# Reshaping a minibinder against a SnoaL-like domain

The starting design is a 64-residue minibinder with three strands, a long loop and a helix. It sits against a SnoaL-like domain-containing protein from Actinomycetes, mostly through that long loop.

Target sequence: MDTEELRRQVRALTDRAEITDLMDRYLRSLDEGDFDEEWARAFHTEDVTAEMPIGTVHGRPALLAHVRRGMALFDRTVHLATNAVVEVDGDRATVRGAQLNTHVLADGSGGVFVSAGHADTELVRTADGWRISASALRVVWTQGPPPRLPDDFTPAPTARHRAGRAG

Starting binder: GLEIEELAPNVYLVKKGNLLFVAYFIGSDFGYFASDYFDVKTEEEYEEAKQELIDEVKEALEKQ

Modelled complex:
Amino acid sequence: MDTEELRRQVRALTDRAEITDLMDRYLRSLDEGDFDEEWARAFHTEDVTAEMPIGTVHGRPALLAHVRRGMALFDRTVHLATNAVVEVDGDRATVRGAQLNTHVLADGSGGVFVSAGHADTELVRTADGWRISASALRVVWTQGPPPRLPDDFTPAPTARHRAGRAG
Amino acid sequence: GLEIEELAPNVYLVKKGNLLFVAYFIGSDFGYFASDYFDVKTEEEYEEAKQELIDEVKEALEKQ
């Protein structure tokens, strides 16, 4: 094995290790609850997206606002991920795995909300390391009472106005 | 105030003033997530937009 082949093999191993570490730190950060611009930059690209079947959050500022609003509904959480399949292709990577996310509601009820699903994460290599560029959680099942929809809830800042057919 | 109707577990039709949209809770770091919205000013516009949103939710859930 020549030096260039060895360097390539070391990079492949370190890329996988760095990505795994980033994802673990990300999930722990959700439970630690310190959501600010530094947190958003530490884990996400500027143009990050988060997808659901009927909607997408675009960009780091919108993602931060969304996470703050959503996580405020919970007193404490434990996010668990496992069975992660990591694939690296140059400066891009994907992580596909299972998540089991548990939440104690912030409303004083003692309610616990659980979701289980499949998470797909896309990452890109930046000058400062790997960052999340896209995420999606496809929920398979939930159990327990969800948090109440806040009285002041509004569409995400990036939500688009749709023209009504009758109008 | 908000007018809220549950369309499916964790999926809500929401009306705030003239804005009509779907919100749902995904149970992780996103809390409630909202669809694009309609600006509905008449009952006819409301009923048409509501049905469109219901159809989209049904289709999206069937693809999971």

Binder Y24 rests on target M52, P53 and I54, while binder D29 and F30 reach the target's helices. Binder F25 and Y32 meet the target's C-terminal tail around P147. Farther along, binder residues 36 to 39 run beside target R160 to G164, and the binder's helix adds salt bridges from E52 and E56 to target R162.

All structures here are computed, and each outcome reflects a prediction about the interface rather than a measured affinity. Each design makes its replacements in the binder, starting from the best design so far.

## 1. I26F

Binder I26, in the long loop, lies against target M52. With phenylalanine there, the predicted effect is neutral, and the starting design stays.

The ring still touches M52, but the pose shifts. Binder Y24 gains a hydrogen bond to the backbone of target L137, while binder F25 leaves target F74 and F113. The extra bulk seems to trade one set of contacts for another.

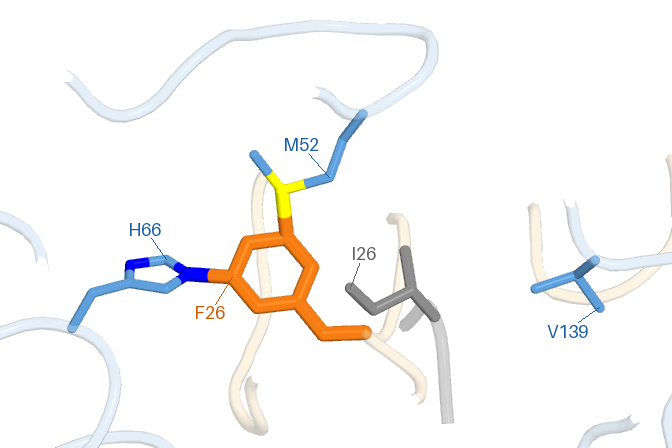
I26F near target M52, H66 and V139, with the old side chain gray, the new one orange and target residues blue. In every panel, a dashed line is a polar contact in that particular model; the description keeps to bonds found in a majority of the models.

## 2. F25A + S28P + D29G

In the same loop, F25 contacts target F74, F113 and P147, and S28 grazes the target around H79. Binder D29 hydrogen-bonds to target Y26 and touches target L30. The predicted effect is neutral, so these replacements are dropped.

A25 has no stable partner, P28 rests on target L137, and the G29 backbone hydrogen-bonds to target H79. Proline and glycine may favor a turn whose new contacts offset the missing side chains.

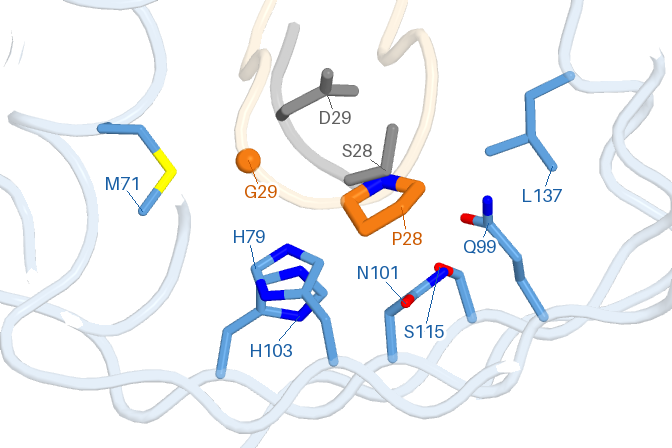
S28P + D29G among target residues including M71, H79, H103 and L137.

## 3. G27S + Y32F

Loop residue G27 sits just within reach of target H103 and S115. Binder Y32 lies among target L73, P147, L149 and F153 and hydrogen-bonds to the P147 backbone. This pair is neutral in predicted effect and is not kept.

S27 hydrogen-bonds to target H79, H103 and S115. F32 loses P147 but holds its other hydrophobic partners, and its backbone bonds to target H66. The new hydrogen bonds may only repay the cost of taking polar groups out of water.

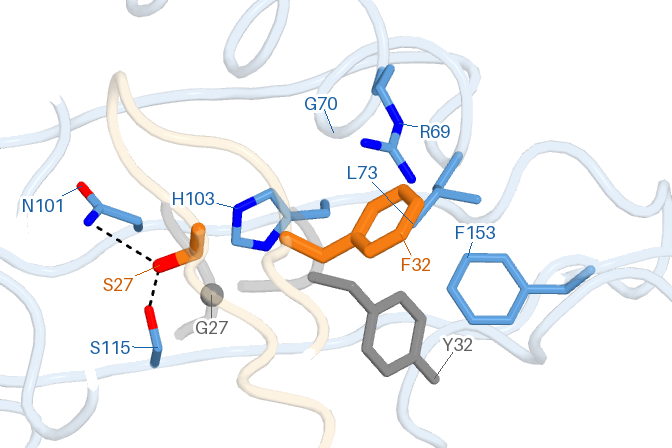
G27S + Y32F with target L73, H103, S115 and F153.

## 4. F33Y

F33, also in the loop, touches target M52 and H66. Adding a hydroxyl leaves the prediction essentially level, and phenylalanine stays.

Y33 also reaches target I54, G55 and V57, but binder F25 loses target F74 and binder F30 loses target L63. The local gain is probably cancelled elsewhere in the loop.

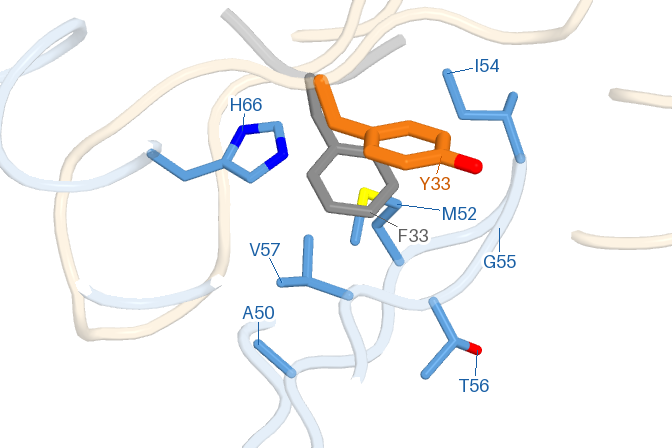
F33Y beside target M52, I54, G55, V57 and H66.

## 5. Y32I + E45W

Binder Y32 spans target L73 and the tail from P147 to F153, whereas E45, on the binder's helix, has no lasting target contact. The predicted effect is negative, and the pair is discarded.

The binder cannot be placed reliably, so there are no new contacts to read. A branched isoleucine may fill the ring's space poorly, though the bulky tryptophan could also be responsible.

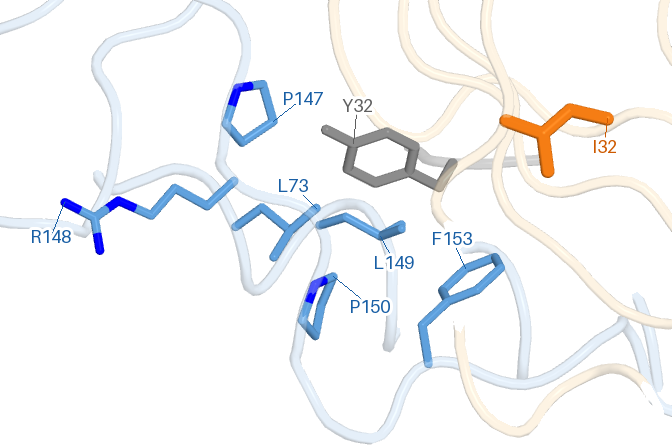
Y32I laid onto the earlier design's pose, with target L73, P147, L149 and F153.

## 6. D29E + S35E

Of these two loop residues, D29 hydrogen-bonds to target Y26 and touches target L30, while S35 only brushes target I54, P155 and A159. Here the predicted effect is positive, making this the best design so far.

E29 preserves the hydrogen bond and lies against target Y26, L30, V67 and M71. Its extra methylene plausibly suits a site with a polar partner amid hydrophobic side chains. E35 pairs its backbone with that of target R160, so either replacement could account for the gain.

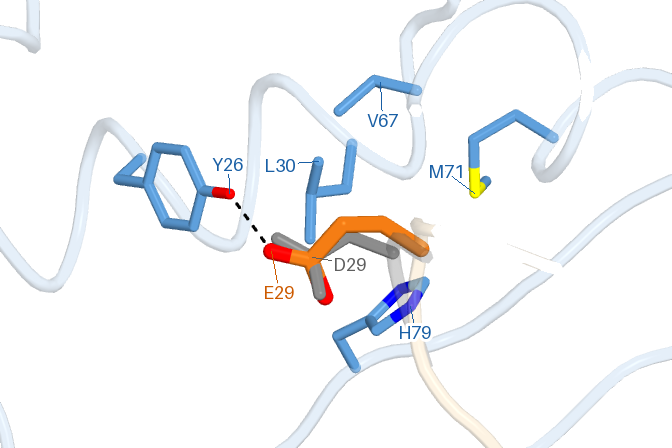
D29E among target Y26, L30, V67, M71 and H79.

## 7. D36N + Y37L

Late in the loop, D36 forms salt bridges with target R160 and R162. Binder Y37 pairs its backbone with both arginines and lies along target P155, A159, R160 and H161. The predicted effect is strongly negative, and neither replacement is kept.

No dependable pose emerges. Removing the charge and the neighboring ring together probably undermines the hold on the arginine-rich tail, but their shares cannot be separated.

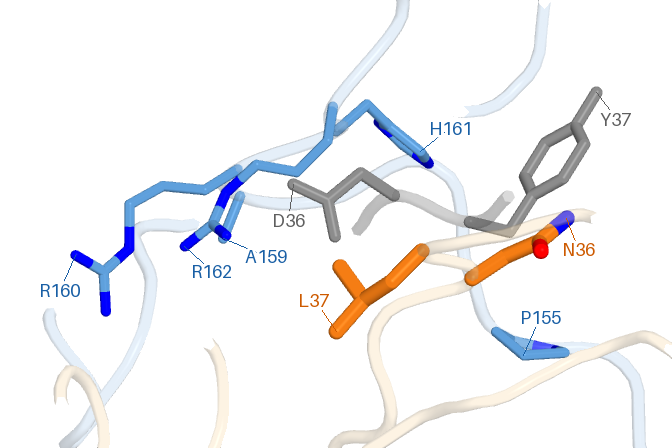
D36N + Y37L with target P155, A159, R160, H161 and R162.

## 8. P9K + I26S

P9, in an early binder loop, makes no consistent target contact, and I26 rests on target M52 and P53. Together the replacements have a positive predicted effect, and both carry forward.

K9 only skims target T142, and S26 is similarly marginal against target M52 and V139. These contacts do not explain the improvement.

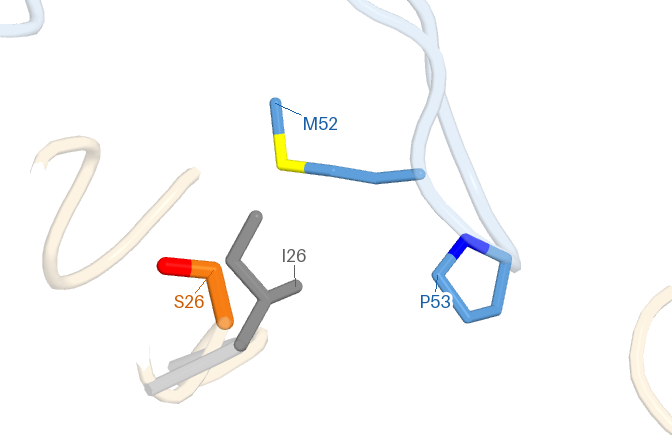
I26S next to target M52 and P53.

## 9. F25I + G31P

Binder F25 now touches target F74, F113, P146 and P147, while G31, farther along the loop, grazes target G70 and L73. The predicted effect is negative, so design 8 stands.

P31 settles against target G70 and F74, but I25 retains only F113, and the binder's G27 backbone loses its hydrogen bond to target S115. Losing the ring, constraining the loop with proline, or both could be the cause.

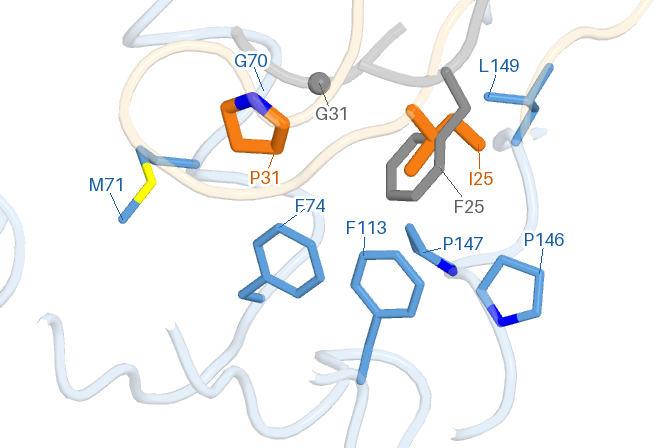
F25I + G31P with target G70, F74, F113, P146 and P147.

## 10. D36F + Y37Q + Q64R

Binder D36 pairs with the charges of target R160 and R162, Y37 lies along the adjoining tail, and the terminal Q64 touches target P53. This set has a negative predicted effect and is left behind.

F36 touches R160 without either salt bridge, and Q37 loses target A159 and the backbone bond to R160. R64 gains a salt bridge to target E51 and hydrogen bonds to the target backbone at M52 and P53, apparently too little to compensate.

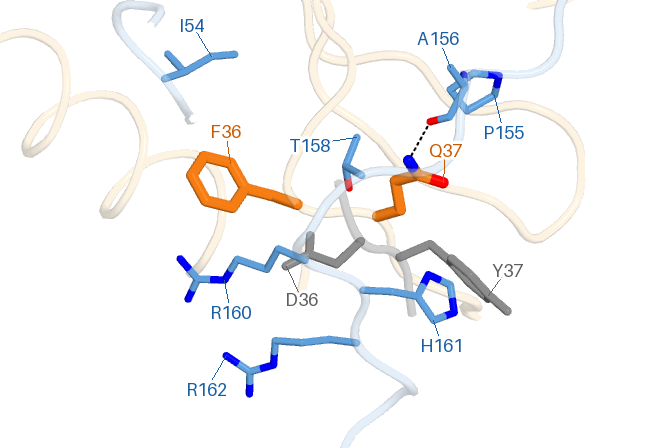
D36F + Y37Q along target P155, R160, H161 and R162.

## 11. N10F

N10, in the loop before the binder's second strand, has no regular partner on the target. For phenylalanine the predicted effect is positive, giving a new best design so far.

F10 lies against target F113, T142 and P146. As the only replacement, it earns the credit, probably because its ring covers a largely nonpolar patch that asparagine left unused. Elsewhere, the binder's F30 backbone gains a hydrogen bond to target H66.

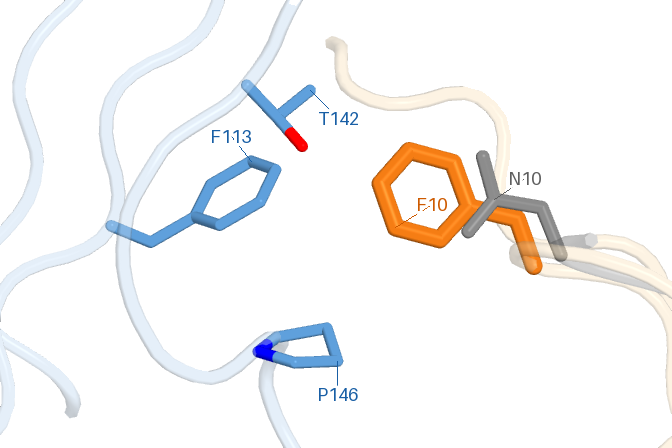
N10F against target F113, T142 and P146.

## 12. E35S + F38Y

Loop residue E35 touches target G55 and pairs with the backbone of target R160. Binder F38 covers target R162, A163 and G164. The predicted effect is neutral, and design 11 remains.

Y38 adds a hydrogen bond to R162, but S35 makes only faint contact, and binder D36 and E52 lose their salt bridges to R162. The gains and losses appear to balance.

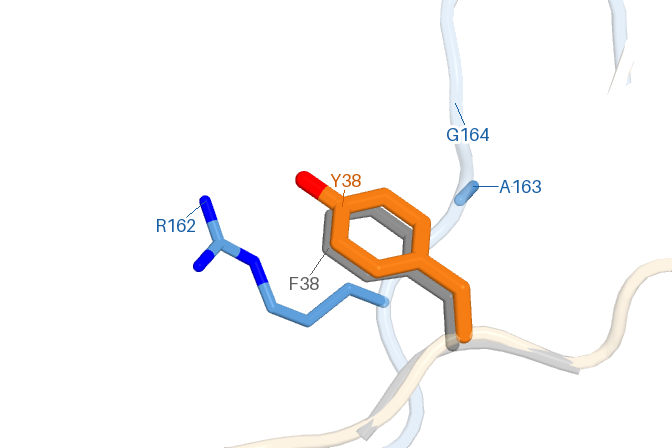
F38Y alongside target R162, A163 and G164.

## 13. F33T

Binder F33 now contacts target M52, V57 and H66. Threonine proves neutral in predicted effect, leaving design 11 in place.

T33 gives up target V57 but still reaches M52 and H66. Since tyrosine was also neutral, this position seems tolerant of different sizes and polarities.

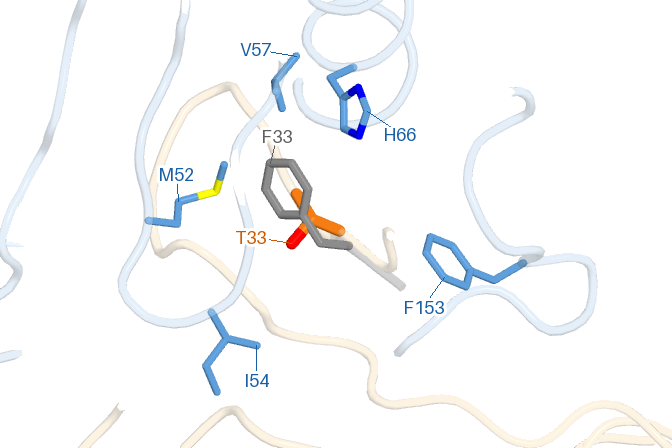
F33T with target M52, I54, V57, H66 and F153.

## 14. L2K + F25I

Near the binder's N-terminus, L2 touches target L149 and D151, while binder F25 rests on target F113, P146 and P147. The predicted effect comes out negative, and both replacements are dropped.

K2 finds no stable contact, and I25 scarcely reaches P147. Both designs containing F25I lose ground, suggesting that isoleucine fits poorly. Neither isolates it, however, and alanine was tolerated in design 2, so the loss of L2's hydrophobic contact may matter too.

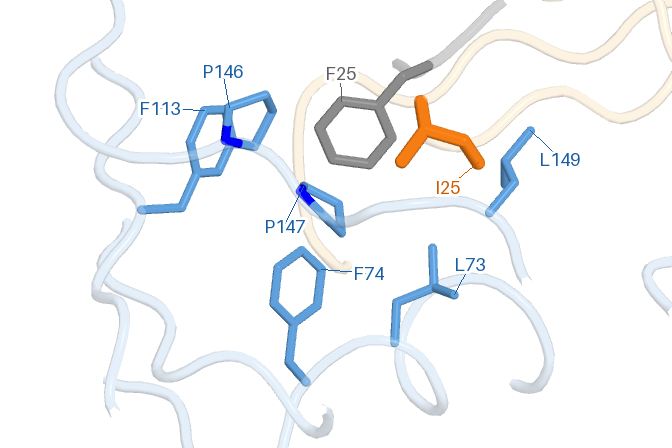
F25I near target F74, F113, P146, P147 and L149.

## 15. E29S + A34M

Binder E29 hydrogen-bonds to target Y26 and also touches target L30 and M71. A34, in the same loop, sits against target P155 and F153. The predicted effect is negative by a wide margin, so design 11 holds.

S29 loses Y26 and L30, keeping M71 and forming a backbone bond to it. M34 has the same partners as alanine. The lost reach at 29 may be costly, but glycine was tolerated there in design 2, so crowding by methionine is also plausible.

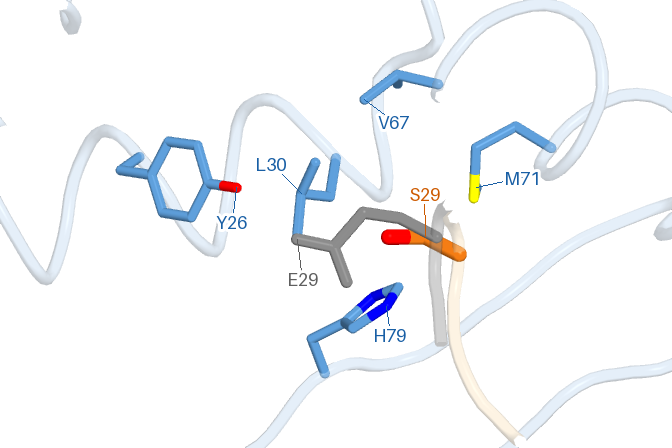
E29S among target Y26, L30, V67, M71 and H79.

## 16. Y32F + F33T + D39E

All three sites lie in the long loop. Y32 touches target L73, R148, L149, P150 and F153 and hydrogen-bonds to the target's P147 backbone. F33 contacts target M52, V57 and H66, and D39 meets target H161. The predicted effect is positive, and all three replacements are kept.

F32 exchanges the hydrogen bond for packing against P147, T33 retains M52 and H66, and E39 stays on H161. Binder E35 gains a hydrogen bond to target H66, and binder E52 a salt bridge to target R165. F33T alone and Y32F with G27S were neutral, so the gain may come from D39E or from the combination resettling the loop.

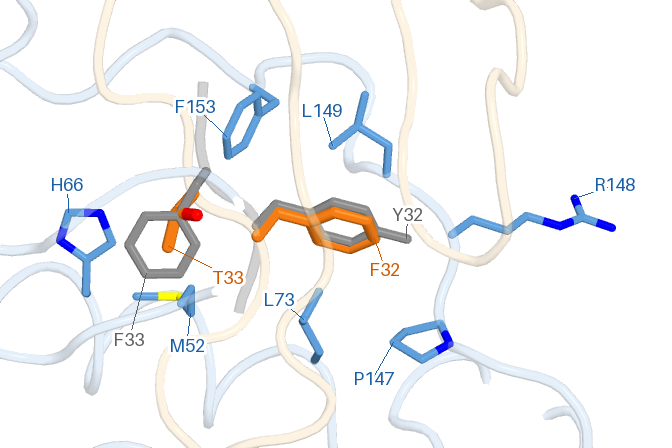
Y32F + F33T with target M52, H66, L73, P147, L149 and F153.

## What this target wants from a binder

Design 16 is the best overall, with a strongly positive predicted effect relative to the start. It carries P9K + N10F + I26S + D29E + Y32F + F33T + S35E + D39E.

Final binder: GLEIEELAKFVYLVKKGNLLFVAYFSGSEFGFTAEDYFEVKTEEEYEEAKQELIDEVKEALEKQ

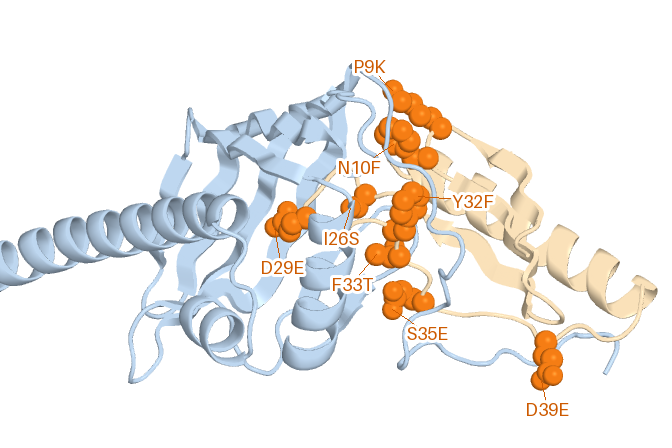
The final complex, with the target pale blue, the binder pale orange and the side chains that differ from the start as orange spheres.

The predictions favor aromatic rings on the target's nonpolar patches. The clearest case is binder F10, on target F113, T142 and P146. Binder F25 shares part of that patch, and either phenylalanine or tyrosine at 32 fits between target L73 and the tail. Binder F21, Y24 and F30 also supply packing, though none was varied.

They also favor well-placed acids. Glutamate at binder 29 reaches target Y26 while lying against its hydrophobic neighbors. Binder D36, E52 and E56 meet the tail's arginines, with the rings of binder Y37 and F38 alongside. Binder positions 26 and 33 are more forgiving and accept small polar residues.

The changes to avoid, judging by predictions for combined replacements, are removing the acid at 36 together with the ring at 37, pairing serine at 29 with methionine at 34, and putting isoleucine at 25 or 32. Extra hydrogen bonds often leave the prediction unchanged, so weigh each new contact against what the rest of the loop gives up.